# Side-chain preferences of a minibinder against methionyl-tRNA formyltransferase

A tyrosine is the only aromatic residue of the site studied here, on methionyl-tRNA formyltransferase from *Salinispora arenicola*. It lies in a strand whose backbone is open to pairing, beside a helix bearing alanine, valine and leucine side chains.

Target sequence: MRVIFAGTPAVAIPALAAVADSRHELLAVVTRPDAPAGRGRGLSRSPVAAWADEQGVEVLTPARPREPEFLDRLRALAPDCVPVVAYGALVPPVALEIPQHGWVNLHFSLLPAWRGAAPVQHAVLHGDELTGASVFQLEQGLDTGPVYGTLTDEVGPADTSGDLLERLAHSGAGLLTAVLDAIEDGTARAEPQPVDGVSLAPKLTVADARVRWGDPAFAVDRRVRACTPAPGPWTTFRDERVKLGPVTPVADGPELKPGELLVERSRVLAGTATTPVRLGEVRAAGKRAMPASDWARGVRVTVGEVLA

Starting minibinder sequence: MIVLQLKDQVVIIEPLFMLDGSIYEIELPFPRDITEEEIEEVRRALFRFRRAVRRIERRLRRR

Here is the predicted structure of the unmutated complex.
């Protein structure tokens, strides 16, 4: 099929590369306009745009996909289908109707679970044992369209959201190309989503990434892993923000009040509502990440001091 | 495990990634009236199978 790929972040690249290497013809990419990047002063292209530039593939960057110039270019290219991975803009009906087979989205959850912007983070945060990806036909609703296929994966006890997202981006590429092949062959049939089991996955904020030391150790662990690497789990020490790497619950550790630090020879513990957790890395403001033991020594943690 | 919705069937695909780098693929076509519960039964069986194969592979590598 003649396809245009819509996507924005690096997580879309494995699927984009798989489509480019498939039996399908990649005509162009659709991605966000160039935007300010991090602390830099210039504009940066999205990862999808950068990939397309390197490959000599046409890049479309409408501020909104309803813009007449974009719609005219989309019609002129005449794609059969638009595969989508993490595009980030609402696609209006007028754009959805242009390709014969519509727009087909790879979403990193087992729909109808975790509709929205942050499905992987919410699966980790809520302690789901199973997760996956779904390929579905876009419609006006938020991740509501009928499903062509799914991929199931397991959430490991040490998986961060970054680990899981990288894994699903690669395995999801295979799912997406298999669905595109079935659409071209005329054998694909999307099934309506069930009405039961709907849950929402809104974007996690910096506030959501604050460690809650009043939670049980397993919930502290899940929040840290869910927010790794983004937005980045954090706490405060002496009223200053510090970022945390993954922690490890310690089932037989000493009793500590929530957030109470205990510095031992080879480890640093922090109290929770239940058992303590062993801290991994700590990144103080303006410093690089370091082992918690080195941090605690450097700042001279004293008895009874707390993270908050 | 992949589940594809096709006009005449539901196809379950399980890729098996071996430690030596080889890849095998199990492809199981089912009638469209297969239930979600039956699909979940297949998933659990394939999971146990894959774990058993990986356990044997690790044992053989330690010899």
């Amino acid at each position: 099929m003649r396809v245009i790929f819509a996507g924005t972040p690096a997580v879309a690249i494995p699927a984009l590369a798989a489509v480019a290497d498939s039996r399908h013809e990649l005509l162009a990419v659709v991605t966000r306009p160039d935007a300010p990047a991090g602390r830099g002063r210039g504009l940066s292209r999205s990862p999808v745009a950068a990939w397309a530039d390197e490959q000599g593939v046409e890049v479309l960057t409408p501020a909104r996909p309803r813009e007449p110039e974009f719609l005219d270019r989309l019609r002129a290219l005449a794609p059969d289908c638009v595969p989508v991975v993490a595009y980030g803009a609402l696609v209006p009906p007028v754009a959805l109707e242009i390709p014969q087979h519509g727009w087909v989205n790879l979403h990193f959850s087992l729909l109808p679970a975790w509709r929205g912007a942050a499905p992987v983070q919410h699966a980790v945060l809520h302690g789901d044992e199973l997760t996956g990806a779904s390929v579905f036909q876009l419609e006006q609703g938020l991740d509501t369209g009928p499903v062509y296929g799914t991929l199931t994966d397991e959430v490991g006890p040490a998986d961060t959201s970054g680990d899981l997202l990288e894994r699903l981006a690669h395995s999801g590429a295979g799912l997406l190309t298999a669905v595109l092949d079935a659409i071209e062959d005329g054998t694909a049939r999307a099934e309506p989503q069930p009405v039961d089991g709907v849950s929402l996955a809104p974007k996690l904020t910096v506030a959501d990434a604050r460690v809650r030391w009043g939670d049980p150790a397993f919930a502290v662990d899940r929040r840290v892993r869910a927010c790794t690497p983004a937005p980045g789990p954090w706490t405060t020490f002496r009223d200053e923000r510090v970022k945390l790497g993954p922690v490890t619950p310690v089932a037989d550790g000493p009793e500590l009040k929530p957030g109470e630090l205990l510095v031992e020879r080879s480890r640093v513990l922090a109290g929770t509502a239940t058992t303590p957790v062993r801290l991994g890395e700590v990144r103080a403001a303006g410093k690089r990440a370091m082992p918690a033991s080195d941090w605690a020594r450097g700042v001279r943690v004293t008895v009874g001091e707390v993270l908050a | 495990m992949i589940v594809l919705q096709l006009k005449d069937q539901v196809v379950i695909i399980e890729p098996l990634f071996m430690l030596d780098g080889s890849i095998y693929e199990i492809e199981l076509p089912f009638p469209r009236d297969i239930t979600e519960e039956e699909i979940e039964e297949v998933r659990r069986a394939l999971f146990r199978f894959r774990r058993a194969v990986r356990r044997i592979e690790r044992r053989l590598r330690r010899r």

All structures and binding outcomes were computational predictions, and none was measured experimentally. The binder had 63 residues, so every residue numbered above 100 belongs to the target.

In the starting model, the binder's first strand paired with the target through backbone hydrogen bonds, joining Met1 to Thr152, Val3 to Thr150, and Gln5 to Tyr148 and Arg189. The following loop met Gly186 and Thr187, while the binder's helix rested against Leu130, Thr152 and Glu154. A script chose the substitutions and applied each set to the incumbent, the best design so far.

## 1. Leu4Ala + Gln5Ala + Arg32Gln

Computed binding went down sharply with Leu4Ala + Gln5Ala + Arg32Gln. In the binder's first strand, Leu4 had rested on target Ala178, and Gln5 on Tyr148 and Glu191, while loop residue Arg32 had formed a salt bridge with Glu191. The variant could not be placed reliably on the target. Trimming the strand's side chains while removing a charge may have left the backbone pairing poorly supported.

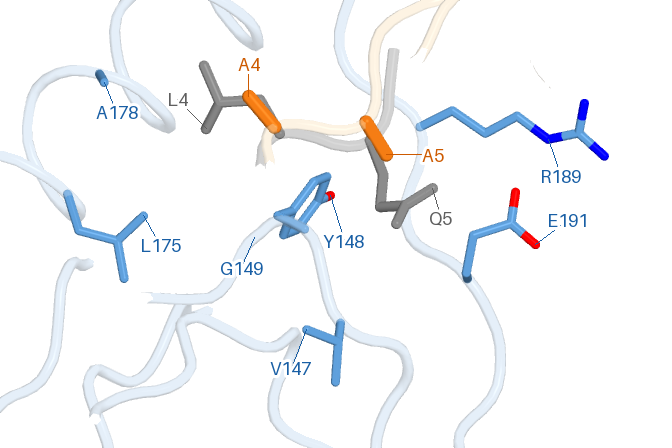
Leu4Ala and Gln5Ala are overlaid on the earlier pose, with old side chains gray, new ones orange, and target residues including Tyr148, Ala178 and Glu191 blue. Each close-up shows one of several predicted models, with close polar atoms joined by dashes; the discussion ignores those that don't recur across predictions.

## 2. Val3Thr + Gln5Ile + Leu6Gln

Val3Thr + Gln5Ile + Leu6Gln lowered computed binding, and the starting design remained the incumbent. The strand stayed paired, but Ile5 lacked the glutamine's packing against target Tyr148. In the loop, Gln6 met Thr187 as leucine had. New contacts from binder Ile2 to Leu175 and Arg43 to Glu154 did not compensate. The lost tyrosine packing, or greater polarity at positions 3 and 6, could have been responsible.

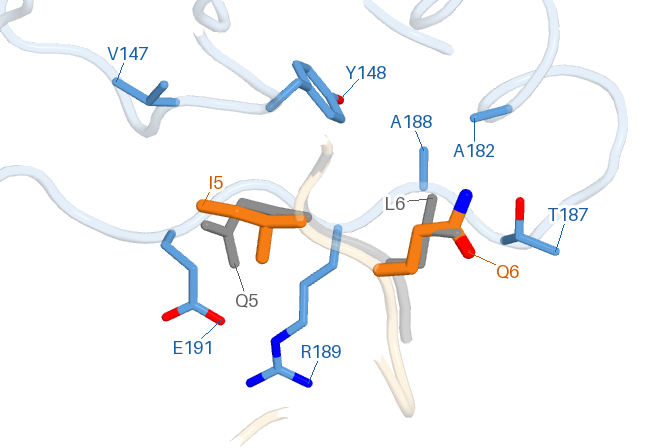
Gln5Ile and Leu6Gln are shown beside target Tyr148, Thr187 and Glu191.

## 3. Glu14Leu + Asp33Ser + Leu46Phe

With Glu14Leu + Asp33Ser + Leu46Phe, computed binding went up, and all three were carried forward. These positions, in the second strand, a loop and the helix respectively, had no persistent contact with the target before or after. Elsewhere, binder Ile2 gained packing against Leu175, and Phe47 against Thr152 and Asp153. The benefit was presumably indirect, through altered packing within the binder or less negative charge near a partly acidic site, and could not be assigned to one substitution.

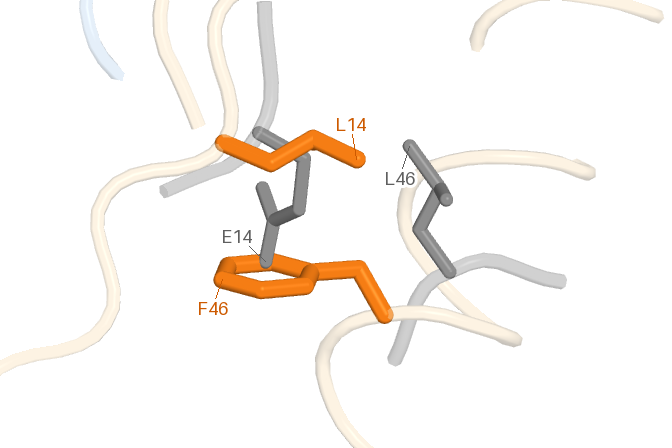
Glu14Leu and Leu46Phe are shown with no target residue near enough to draw.

## 4. Ile2Tyr + Lys7Asp + Phe47Glu

A large fall in computed binding followed Ile2Tyr + Lys7Asp + Phe47Glu. Tyr2 retained the strand's packing against target Leu151 and Leu175 and added a hydrogen bond to the Ser171 backbone. Asp7 lost the lysine's hydrogen bond to the Gly186 backbone. On the helix, Phe47 had covered Leu130, Thr152, Asp153 and Glu154, whereas Glu47 met only the like-charged Glu154, and binder Arg50 lost its salt bridge to Asp153. Repulsion and lost packing probably contributed.

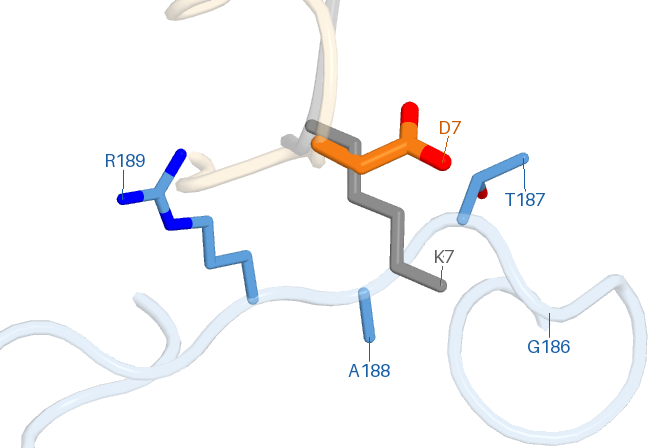
Lys7Asp appears next to target Gly186, Thr187 and Arg189.

## 5. Leu4Met + Arg32Glu + Arg43Tyr

Leu4Met + Arg32Glu + Arg43Tyr sent computed binding far down. Met4 reached target Val179 as well as Ala178, and Glu32 exchanged the salt bridge with Glu191 for one with Arg189, removing a like-charge pairing. On the helix, Tyr43 kept the arginine's contact with Leu130 but not Thr152, and binder Leu6 slipped off Thr187. Since the contacts showed gains as well as losses, they did not readily explain so large a decline.

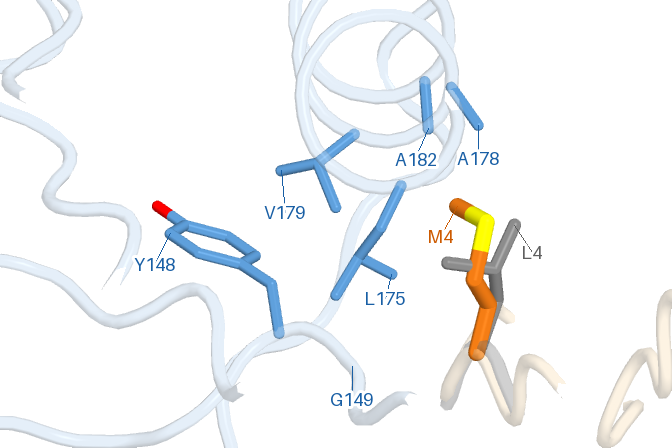
Leu4Met is shown facing target Leu175, Ala178 and Val179.

## 6. Pro15Met + Phe17Thr + Ser22Lys

Computed binding rose with Pro15Met + Phe17Thr + Ser22Lys, and this variant became the incumbent. In the second strand, Met15 lay against target Ser171, where proline had made no lasting contact. Position 17 in that strand and position 22 in the third stayed out of the interface. Methionine offers flexible reach and restores the backbone amide hydrogen that proline lacks. Either might have helped, although its effect was not isolated.

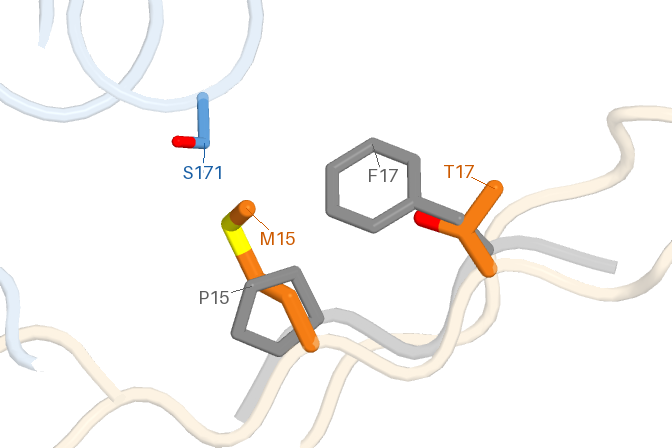
Pro15Met and Phe17Thr are drawn with target Ser171.

## 7. Ile23Gln + Glu36Asp + Val42Ile

Ile23Gln + Glu36Asp + Val42Ile left computed binding essentially unchanged and was not retained. Neither the old nor the new residues engaged the target consistently, whether at position 23 in the third strand or at 36 and 42 in the helix. Binder Met15 picked up a contact with Leu151, without evident benefit.

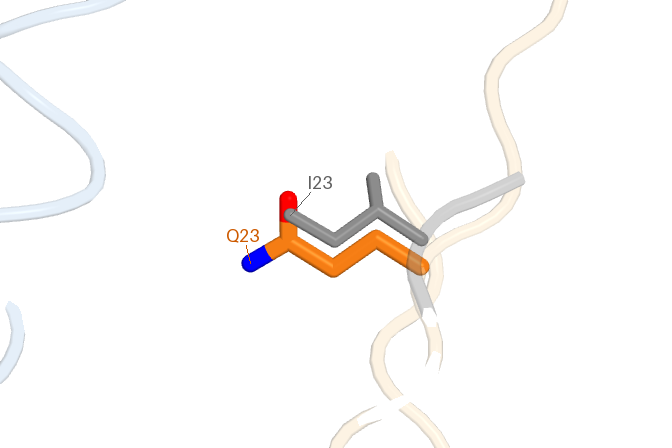
Ile23Gln is shown with no target residue within drawing distance.

## 8. Met15Tyr + Phe47Met + Arg50Lys

Under Met15Tyr + Phe47Met + Arg50Lys, computed binding went down. Tyr15 left target Ser171 and only grazed Thr152. Met47 preserved the phenylalanine's contacts except that with Asp153, while Lys50, also on the helix, lost the arginine's salt bridges to Asp153 and Glu154. Binder Ile2 and Leu4 also parted from Leu175 and Ala178. Positive charge alone thus did not preserve the bridges here, perhaps because they depended on arginine's longer reach and broad guanidinium group.

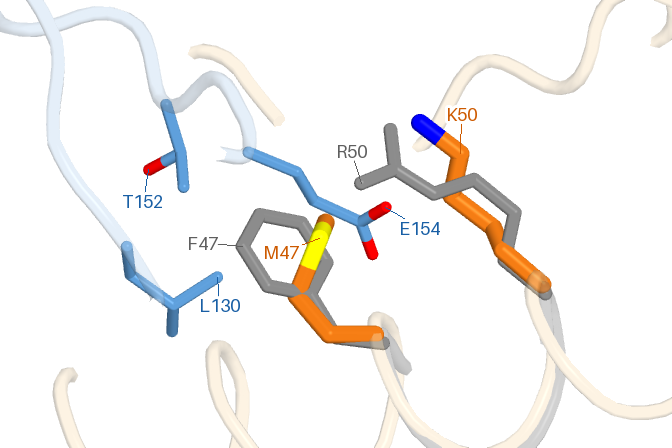
Phe47Met and Arg50Lys are shown near target Leu130, Thr152 and Glu154, with the old binder overlaid on the new pose.

## 9. Met15Phe + Arg32Pro + Arg51Ile

Computed binding dropped steeply for Met15Phe + Arg32Pro + Arg51Ile, and no dependable bound arrangement emerged. In the incumbent, Met15 had touched target Ser171, Arg32 had paired with Glu191, and helix residue Arg51 with Glu154. Removing these arginines plausibly cost electrostatic attraction, and proline may also have distorted the loop.

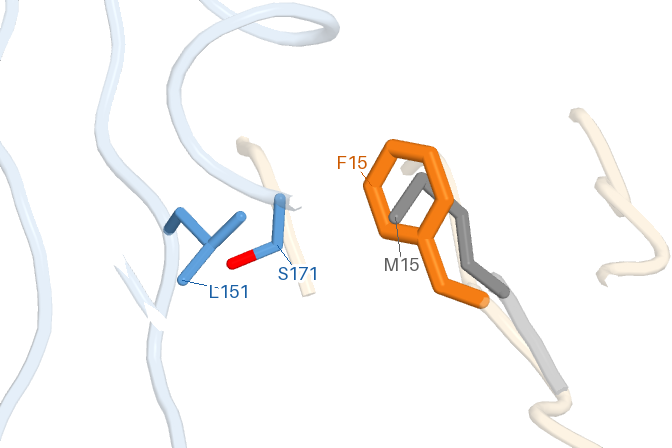
Met15Phe is superimposed on the earlier pose beside target Leu151 and Ser171.

## 10. Leu4Met + Leu6Tyr + Arg43Phe

Leu4Met + Leu6Tyr + Arg43Phe reduced computed binding greatly. Met4 again extended to target Val179, Tyr6 added Ala182 to its Thr187 contact, and Phe43 kept Leu130 and Thr152. However, binder Ile2 lost Leu175, and Phe47 lost Leu130 and Thr152. The new side chains may have made their contacts at the expense of better packing nearby.

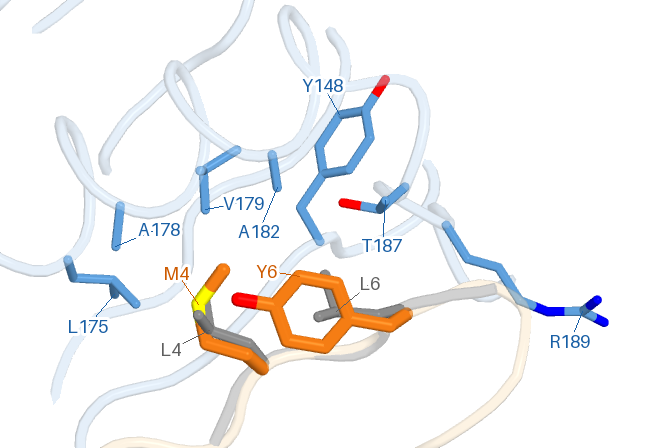
Leu4Met and Leu6Tyr appear with target Ala178, Val179, Ala182 and Thr187.

## 11. Val3Glu + Phe47Ala + Arg50Gln

After Val3Glu + Phe47Ala + Arg50Gln, computed binding was much lower. Glu3 maintained the backbone bond to target Thr150, but Ala47 merely brushed Glu154, and neutral Gln50 replaced the salt bridges to Asp153 and Glu154 with no stable contact. A weakened hold by the helix was the likely cause, although glutamate is also less suited to a strand than valine.

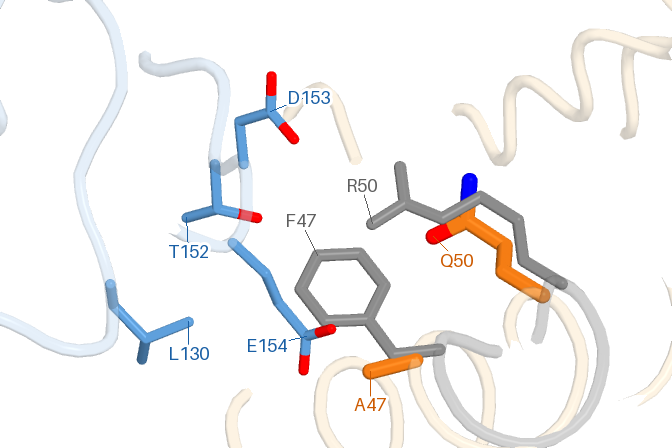
Phe47Ala and Arg50Gln are shown opposite target Leu130, Thr152, Asp153 and Glu154.

## 12. Val3Asn + Lys7Leu + Phe47Arg

Val3Asn + Lys7Leu + Phe47Arg brought computed binding down by a wide margin. Asn3 stayed paired with target Thr150, while Leu7, whose side chain cannot donate a hydrogen bond, lost Gly186 and leaned on Arg189. Arg47 formed a salt bridge with Glu154 but gave up Leu130, Thr152 and Asp153, and binder Arg50 again lost Asp153. Together with trial 4, this suggested that neither charge could replace broad nonpolar packing at position 47.

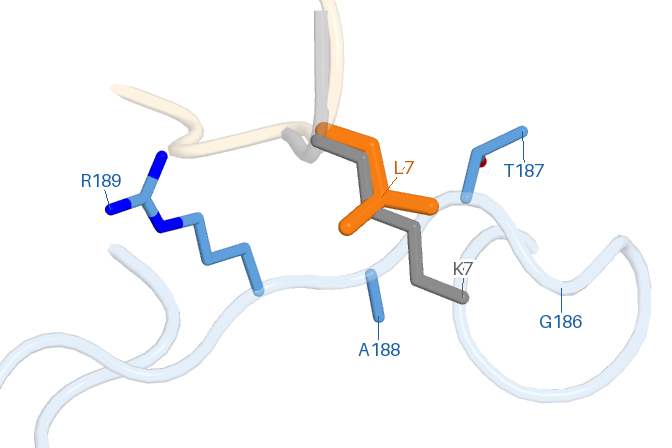
Lys7Leu is drawn alongside target Gly186, Thr187 and Arg189.

## 13. Ile2Thr + Leu4Glu + Arg32Gln

Computed binding fell heavily with Ile2Thr + Leu4Glu + Arg32Gln, and the binder's placement became uncertain. Ile2 and Leu4 had covered the target's nonpolar Leu151, Leu175 and Ala178, where burying a hydroxyl or carboxylate would probably be costly. Gln32 also lacked the charge that had paired with Glu191.

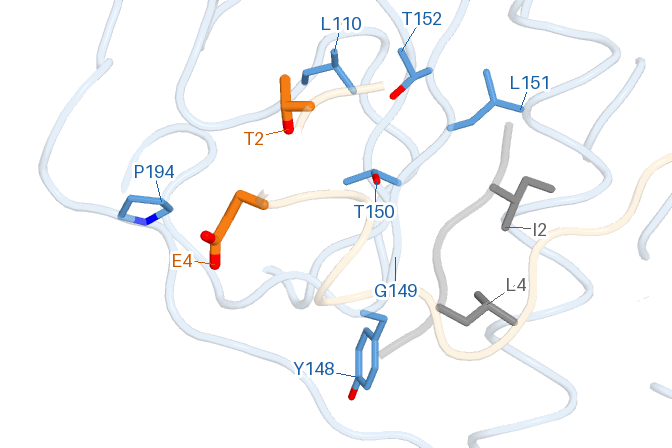
Ile2Thr and Leu4Glu are overlaid on the earlier pose near target Tyr148, Gly149 and Leu151.

## 14. Leu4Ala + Lys7Pro + Arg43Trp

Leu4Ala + Lys7Pro + Arg43Trp produced a severe drop in computed binding, with no trustworthy complex to inspect. Alanine probably reached target Ala178 less well than leucine, and proline could not donate hydrogen bonds as Lys7 could beside Gly186 and Thr187. Tryptophan may also have crowded the arginine's place against Leu130 and Thr152.

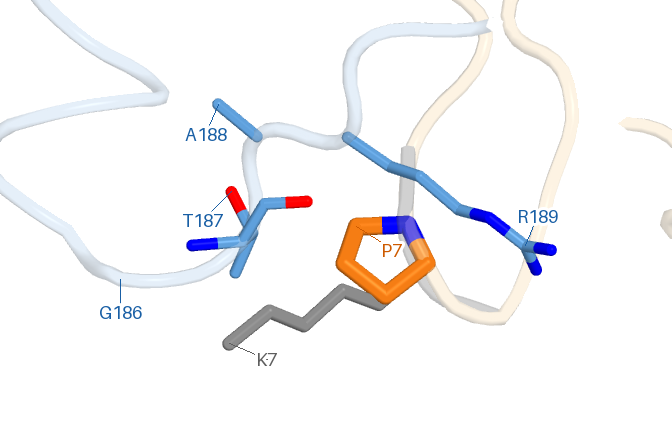
Lys7Pro is placed on the earlier pose next to target Gly186 and Thr187.

## The resulting design and the target's preferences

The best design came from trial 6 and carried Glu14Leu + Pro15Met + Phe17Thr + Ser22Lys + Asp33Ser + Leu46Phe. Its computed binding was far above that of the start, and its interface was confidently predicted.

Final sequence: MIVLQLKDQVVIILMLTMLDGKIYEIELPFPRSITEEEIEEVRRAFFRFRRAVRRIERRLRRR

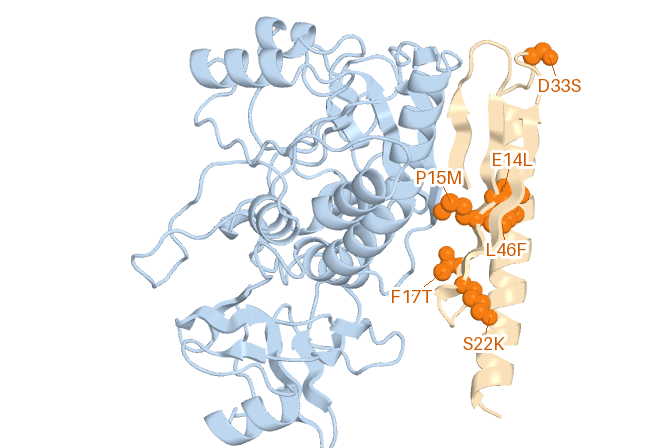
The final complex is shown with the target pale blue, the binder pale orange, and side chains that differ from the start as orange spheres.

Because substitutions always came in groups, preferences at single positions remain inferences. The predictions favored a first strand paired with target Tyr148, Thr150 and Thr152, with Val3 and Gln5 retained and with branched nonpolar Ile2 and Leu4 against Leu151, Leu175 and Ala178. In the loops, they favored Leu6 against Thr187, a hydrogen-bond donor such as Lys7 beside Gly186, and Arg32 beside Glu191. On the helix, they favored Arg43 against Leu130 and Thr152, aromatic Phe47 spanning that surface and the acidic Asp153 and Glu154, and Arg50 and Arg51 for salt bridges to those acids.

The changes to avoid, judged by predicted binding, were shrinking, lengthening or charging position 4, replacing Phe47 with a small or charged residue, placing aromatics at position 43, and removing Lys7 or the interface arginines. The predicted gains came from leaving this core intact and altering its surroundings, where flexible Met15, against target Ser171, was the only new side chain in steady contact.